Q: A tyrosine on one of the target's strands lies in the middle of this site, between two binder helices and a binder strand. What are the two proteins?

A: The target is the proteolytic subunit of the bacterial ATP-dependent Clp protease, and its partner is a 66-residue minibinder. All structures and effects here come from computation, not experiment.

Q: I have their sequences.

Target: ANLVVAELLFLESENPDKEISLYINSPGGSVSAGMSIFDTMNFIKPEVSTLCMGMAASMGAFLLASGAKGKRFALPNAKVMIHQPLGGAQGQATDIEIHAREILKTRDALNRILAERSGQSLEKIQADTERDYFMSATEAEAYGLIDQVLEHRP

Starting binder: SSVEEEIVRLFASLPSLDEEERRAAAREILRLVAEFRGDDDPDDEPKSKYFIFLDGNGAVLFASSE

In silico complex, binder last:
Amino acid sequence: ANLVVAELLFLESENPDKEISLYINSPGGSVSAGMSIFDTMNFIKPEVSTLCMGMAASMGAFLLASGAKGKRFALPNAKVMIHQPLGGAQGQATDIEIHAREILKTRDALNRILAERSGQSLEKIQADTERDYFMSATEAEAYGLIDQVLEHRP
Amino acid sequence: SSVEEEIVRLFASLPSLDEEERRAAAREILRLVAEFRGDDDPDDEPKSKYFIFLDGNGAVLFASSE
Repeated sequence: ANLVVAELLFLESENPDKEISLYINSPGGSVSAGMSIFDTMNFIKPEVSTLCMGMAASMGAFLLASGAKGKRFALPNAKVMIHQPLGGAQGQATDIEIHAREILKTRDALNRILAERSGQSLEKIQADTERDYFMSATEAEAYGLIDQVLEHRP
Repeated sequence: SSVEEEIVRLFASLPSLDEEERRAAAREILRLVAEFRGDDDPDDEPKSKYFIFLDGNGAVLFASSE
């Protein structure tokens, strides 16, 4: 994540008008890492397009959907999966409660962004992310997570 | 398609490659990806872009083609 954030900032400094293409094949990763990349994508001047090849799951799907509007793509056999964040906590009862509240806040924040990026209601995103929700490339397009499935035209 | 399968295979190999090999693989991915196009794209002009590759275990980075 730190390397991706640093590279985004570096490329902005090289030419703030040159589009950046983010190619994604990811089963996901830490929420904090994904949020750092997301925030950087929104912070910098150049637009960031996204392309899913293979898999975009969890935070990978989140970043895919966060590409510049109209410039979020997938290859035909790509798969996209969304779900709520997972977590755990140990310790005294109060410590467990603090961590649970934080995970729930994170879930709510991610769901609101997904609803905004997809055009789906928050209620639908909440329901669909309750468990793993898998989509083909065309299903992800219809859902609103990507804008276009690319076709092989050699 | 076999081209899409090759793209995914090359992408999955990136973390295990050294820097020179990774750059070569990334260029091949870009070449193969260029065979995929959006709806009705009559102006097939090259675009100056920077490219960043992201996988679950780390990002693979390289310079754009002009």

That tyrosine is the target's Tyr23. Each variant is compared with the reference, the best design so far. Assess whether R37Y+A63T damages binding.

A: It doesn't; predicted binding improves, and both substitutions enter the reference. Binder Arg37, in the second helix, meets target Glu151 and Arg153, while tyrosine lies against Leu75, Pro76 and Leu150 through His152, plausibly suiting that partly hydrophobic patch. Binder Thr63 adds a hydrogen bond to target Glu7. Neither can take the credit alone.

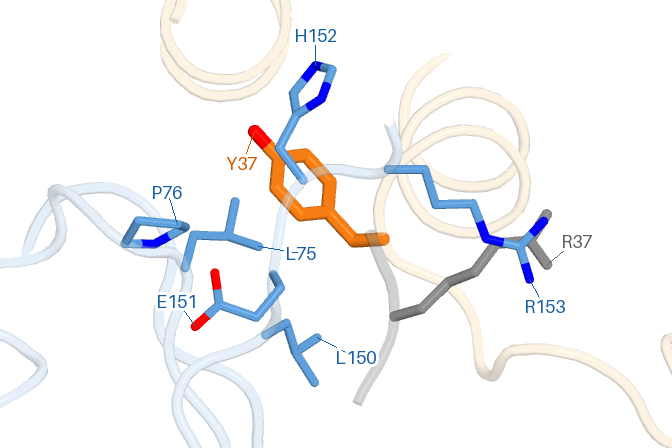
R37Y beside target Leu75, Pro76 and Leu150 through Arg153, with the old side chain gray, the new one orange and target residues blue. In every panel, a dashed line is a polar contact in that particular model; the description keeps to bonds found in a majority of the models.

Q: Is binding gained or reduced with F11N+V60I?

A: Greatly reduced, the predictions say. Binder Phe11, in the first helix, covers target Tyr23, Ile24, Asn25 and Met53. Asparagine hydrogen-bonds to Asn25 but leaves Tyr23 and Ile24. Binder Ile60 also loses valine's contact with target Leu3 and Val4, so either change could be responsible.

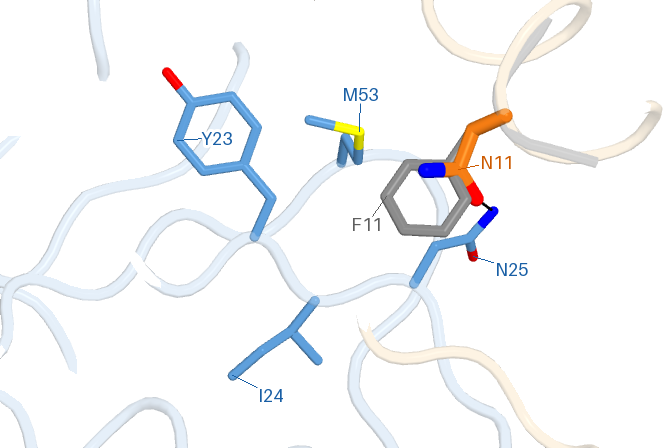
F11N with target Tyr23, Ile24, Asn25 and Met53.

Q: True or false: P46I+S65H changes binding very little.

A: False; computed binding improves, and both are kept. Near the binder's end, Ser65 only grazes target Leu11, whereas histidine rests against Phe10 and Leu11 and hydrogen-bonds to Glu7. Binder position 46 has no steady contact either way, so histidine is the likelier contributor, though it is not tested alone.

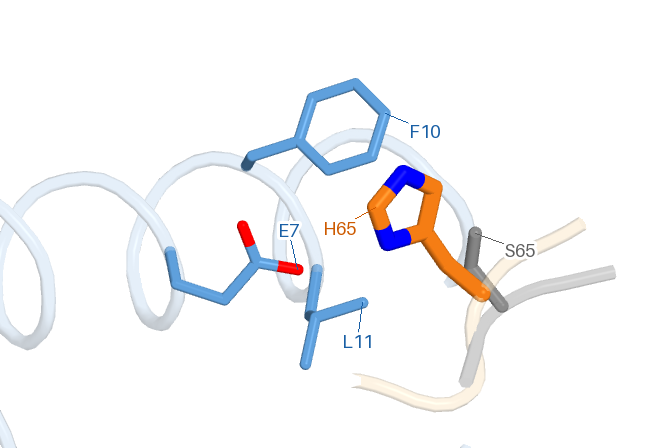
S65H with target Glu7, Phe10 and Leu11.

Q: Assess whether Y50P damages binding.

A: It does; predicted binding suffers badly. Binder Tyr50 begins the strand that pairs with the target's, making backbone hydrogen bonds to Glu19 and Ser21. Proline has no amide hydrogen to donate, and the Glu19 bond disappears, as does the tyrosine's contact with target Asn15.

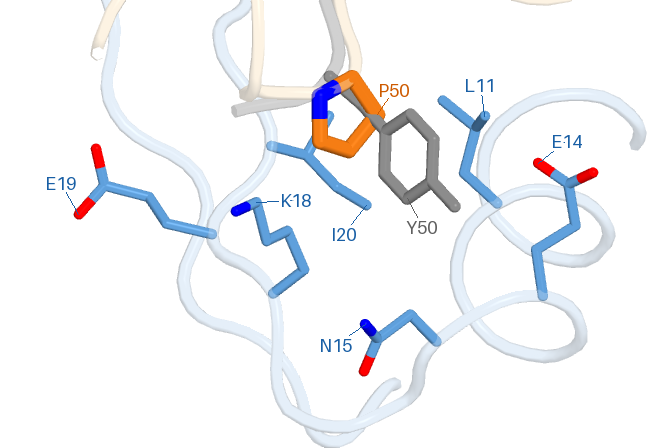
Y50P with target Leu11, Asn15, Lys18, Glu19 and Ile20.

Q: Is binding gained or reduced with E35P+Y50D?

A: Sharply reduced in the model. Binder Asp50 keeps the strand pairing and forms a salt bridge with target Lys18, but no longer reaches Asn15. Binder Pro35 loses a backbone hydrogen bond to target Arg153 and may strain the second helix. The two effects cannot be separated.

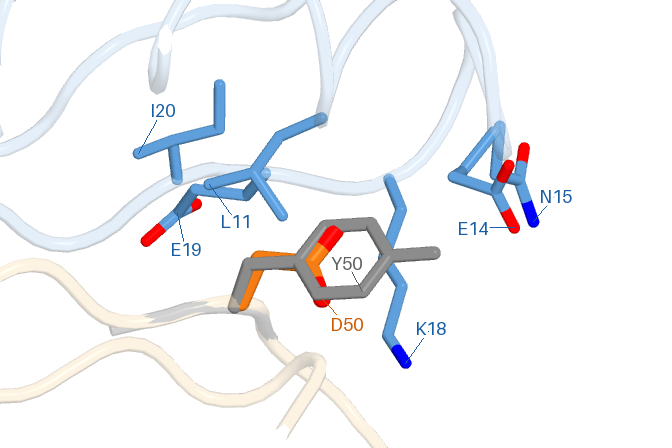
Y50D with target Leu11, Asn15, Lys18, Glu19 and Ile20.

Q: True or false: V33L makes little difference.

A: False; predicted binding deteriorates severely. Binder Val33 touches target Tyr23, and leucine extends to Leu51, Met53 and Leu75 too. However, binder Ile29 leaves Tyr23, and backbone hydrogen bonds to target Arg153 are lost. The extra bulk may displace the second helix.

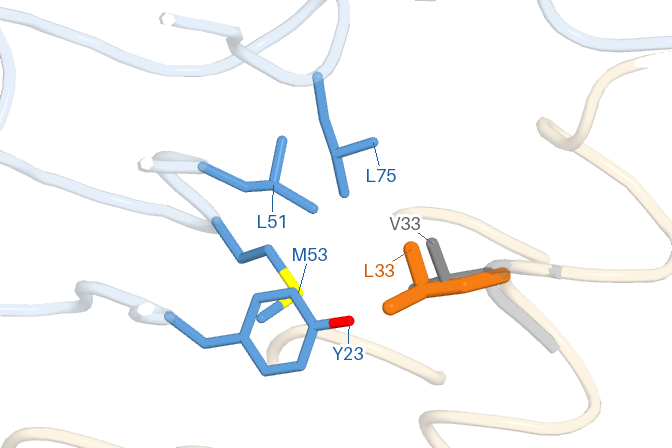
V33L with target Tyr23, Leu51, Met53 and Leu75.

Q: Does A59G damage binding?

A: It doesn't; modelled binding improves, and this becomes the reference. Binder Ala59, in the second strand, brushes target Val4, and glycine brushes Leu3 and Val4. Such faint contacts don't explain the gain, though glycine may let the backbone settle more easily.

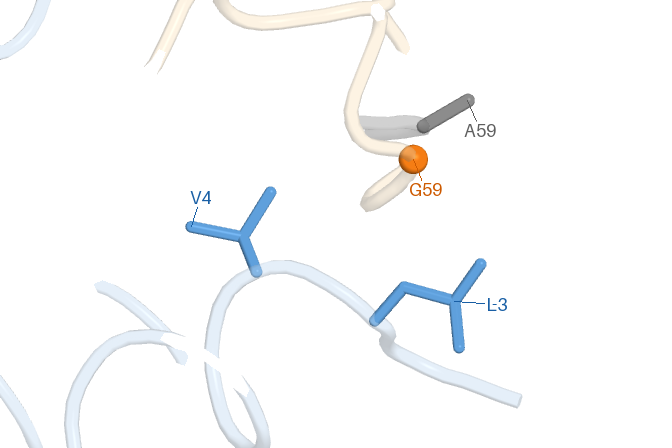
A59G with target Leu3 and Val4.

Q: Is binding gained or reduced with E4K?

A: Heavily reduced, as predicted, and the binder has no reliable placement. Binder Glu4, in the first helix, sits against target Leu75, Pro76 and Asn77, hydrogen-bonding to Asn77's side chain and backbone. Lysine's amine cannot accept hydrogen bonds as a carboxylate does, which may cost the helix an anchor.

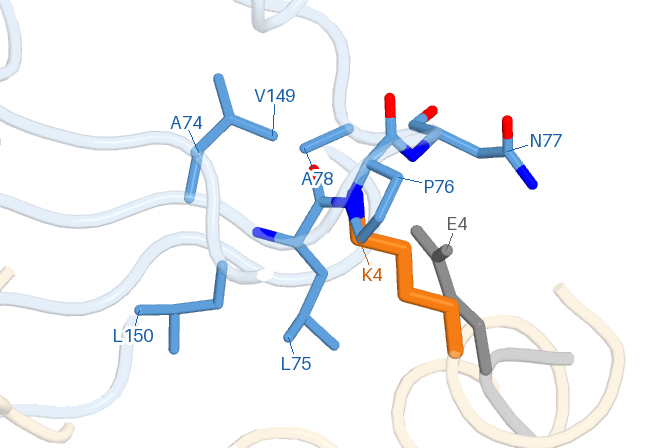
E4K laid onto the earlier design's pose, with target Leu75, Pro76 and Asn77.

Q: True or false: F11H changes binding very little.

A: False; computed binding falls steeply. Histidine at binder position 11 keeps target Asn25 and Met53 but loses Tyr23, as asparagine does. This substitution stands alone, suggesting that a smaller, more polar ring cannot replace phenylalanine.

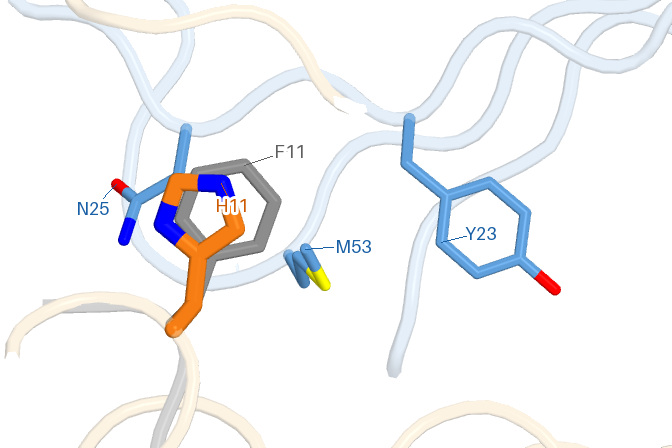
F11H with target Tyr23, Asn25 and Met53.

Q: Assess whether L54W damages binding.

A: It does; predicted binding suffers. Binder Leu54, on the pairing strand, touches target Val4 and bonds to Tyr23's backbone. Tryptophan keeps both, reaches target Ile24, Ile37 and Leu63, and adds a backbone bond to Asn25. Those gains don't explain the decline, but contacts shift in the binder's helices, so the large ring may be hard to accommodate.

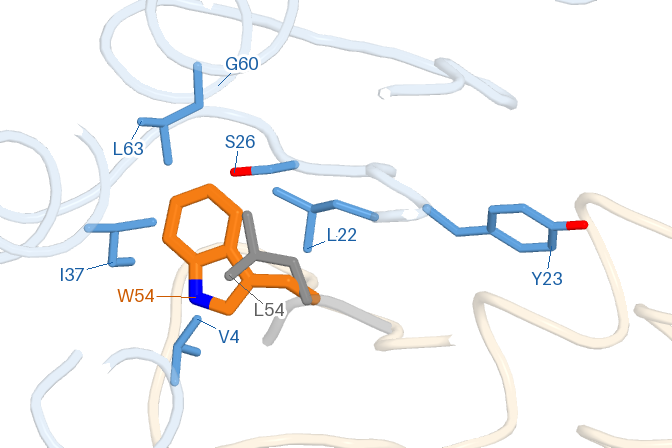
L54W with target Val4, Tyr23, Ile37 and Leu63.

Q: Is binding gained or reduced with F11L+E35K?

A: Much reduced in the prediction. Leucine at binder position 11 is hydrophobic, yet it too loses target Tyr23, and binder Val8 leaves target Met53 and Gly54. Binder Lys35 gains a backbone bond to target Arg153. The pair obscures the cause, but the result fits a need for phenylalanine's reach.

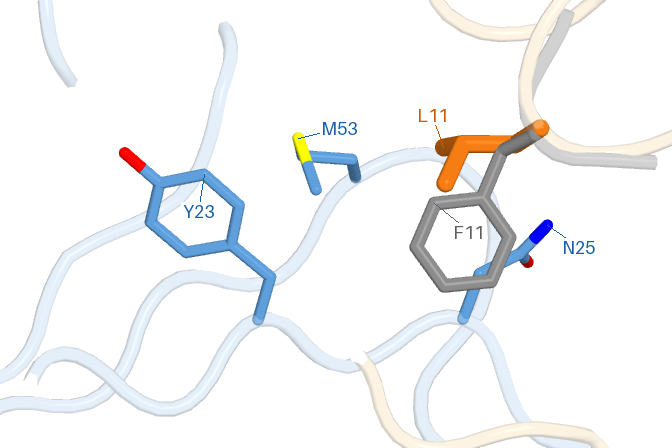
F11L with target Tyr23, Asn25 and Met53.

Q: True or false: Y50E+N57D leaves binding much as it is.

A: False; modelled binding deteriorates greatly. Binder Glu50 forms a salt bridge with target Lys18 but gives up Asn15 and Ile20. In the loop after that strand, binder Asp57 loses asparagine's hydrogen bond to the backbone of target Ser30. Either loss could matter.

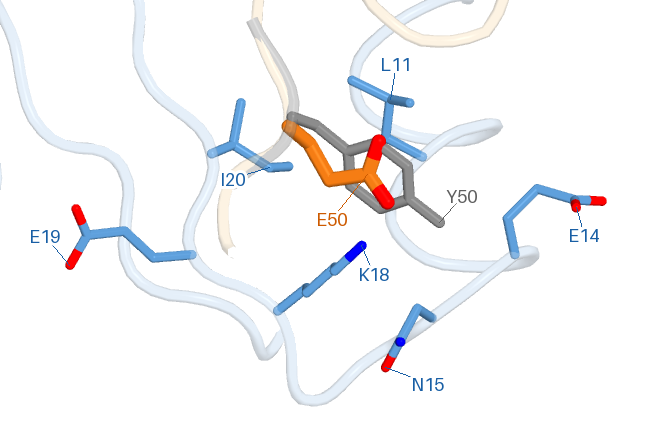
Y50E with target Leu11, Asn15, Lys18, Glu19 and Ile20.

Q: Assess whether F53I damages binding.

A: It doesn't; predicted binding is about stable, and the reference keeps Phe53. Both side chains lie against target Tyr23 from the binder's pairing strand. Hydrophobic contact seems sufficient here, without an aromatic ring.

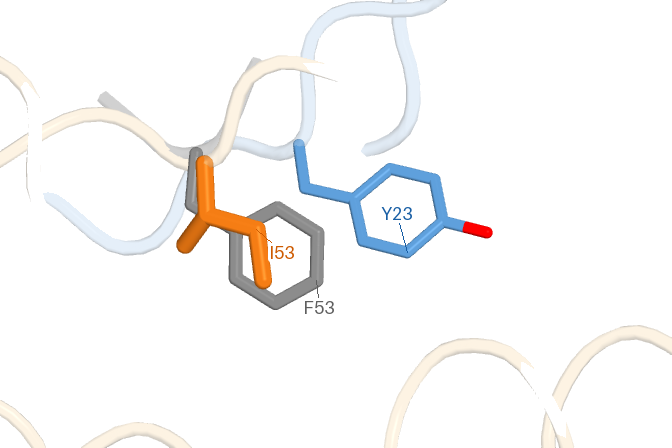
F53I with target Tyr23.

Q: Is binding gained or reduced with N57Q?

A: Strongly reduced, by the computation. Binder Gln57 only skims target Pro27, Gly28 and Gly29, and the hydrogen bond to Ser30's backbone is gone. Aspartate also loses that bond, so both asparagine's length and its amide appear to matter.

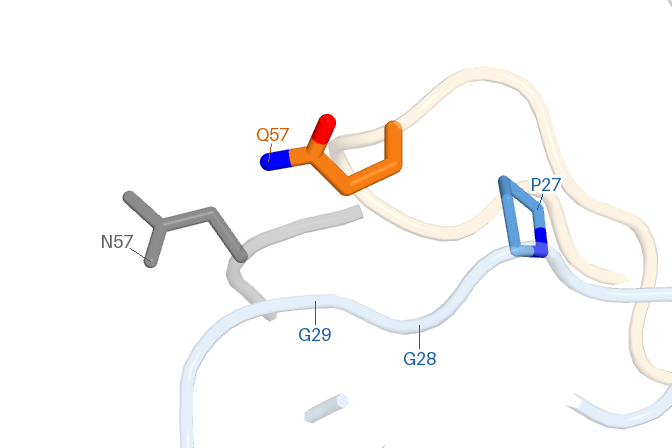
N57Q with target Pro27, Gly28 and Gly29, the old binder laid onto the new pose.

Q: True or false: K49L changes binding very little.

A: False; predicted binding drops a long way. Binder Lys49, just before the pairing strand, forms a salt bridge with target Glu19, while leucine makes no steady contact. Binder Lys47 also loses its backbone bond to target Lys18. The charge pair probably helps hold this end in place.

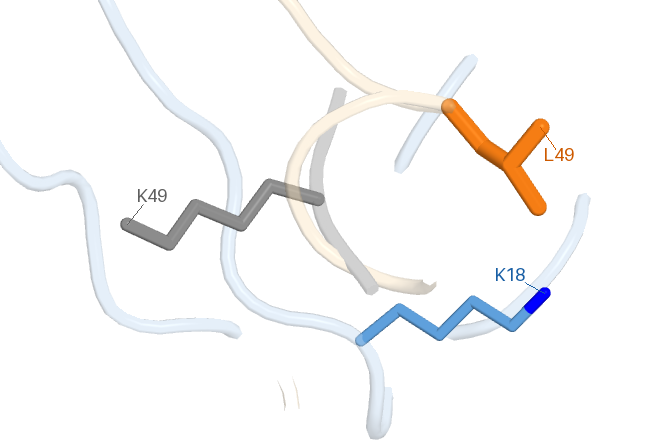
K49L with target Lys18, the old binder laid onto the new pose.

Q: Does F51D damage binding?

A: It does; computed binding suffers severely. Binder Phe51 lies over target Ser21 and Tyr23. Aspartate hydrogen-bonds to Tyr23 but leaves Ser21, and binder Ile29 and Val33 lose Tyr23. A charge likely disrupts the hydrophobic cluster around that ring.

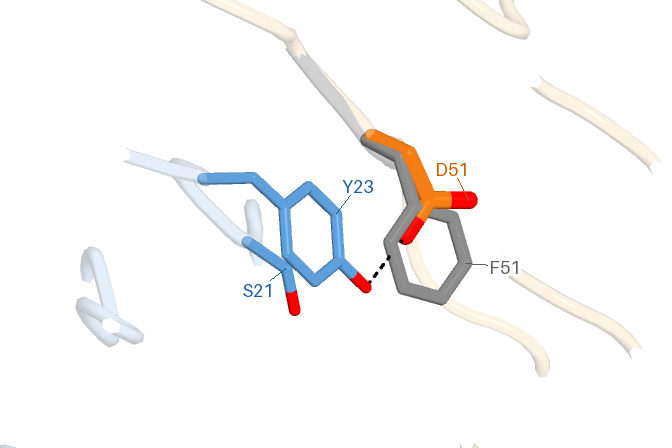
F51D with target Ser21 and Tyr23.

Q: Is binding gained or reduced with Y50T?

A: Greatly reduced, according to the model. Binder Thr50 preserves the backbone bonds to target Glu19 and Ser21 and still touches Leu11, but loses Asn15, Lys18 and Ile20. With the pairing intact, the result suggests that tyrosine's long, broad side chain matters in itself.

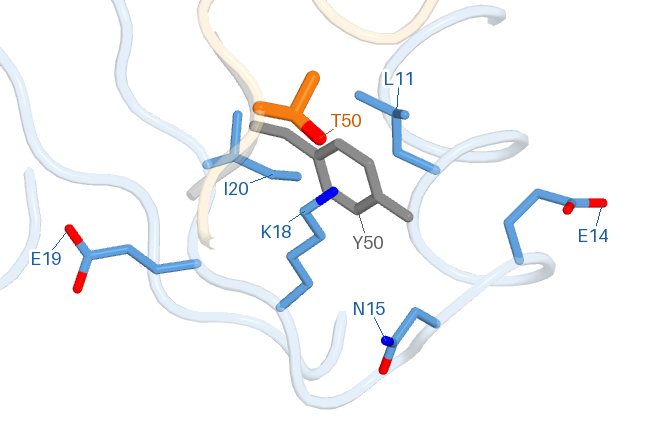
Y50T with target Leu11, Asn15, Lys18, Glu19 and Ile20.

Q: Which design is best overall?

A: The one carrying R37Y+P46I+A59G+A63T+S65H. Its predicted binding is far better than the starting binder's, and its interface is modelled with confidence.

Final binder: SSVEEEIVRLFASLPSLDEEERRAAAREILRLVAEFYGDDDPDDEIKSKYFIFLDGNGGVLFTSHE

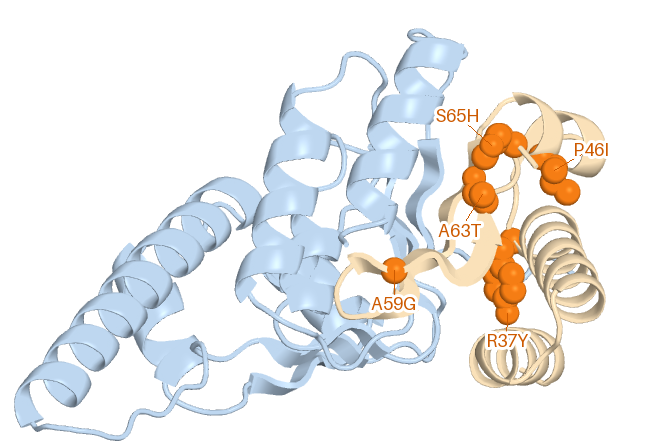
The final complex, with the target pale blue, the binder pale orange and side chains that differ from the start as orange spheres.

Q: What does this target want from a binder?

A: The predictions favor a strand paired with the target's Glu19 to Tyr23, carrying a large aromatic side chain at binder position 50, with Lys49 just before it facing target Glu19. Around target Tyr23 they favor a fitted hydrophobic cluster: binder Phe11 and Phe51, a compact Val33, and phenylalanine or isoleucine at 53. Binder Glu4 and Asn57 supply hydrogen bonds to target Asn77 and Ser30.

At the edges, they favor binder Gly59, along with Tyr37 against target Leu75 and Pro76, Thr63 by target Glu7 and His65 against target Phe10 and Leu11, though those last three appear only in paired substitutions.

They disfavor proline in the pairing strand, smaller side chains at binder positions 11 and 50, extra bulk at 33 or 54, a longer side chain at 57, a reversed charge at 4, leucine at 49 and an acid at 51. In these models, an added hydrogen bond or salt bridge does not make up for lost cover of the target around Tyr23 or Asn15.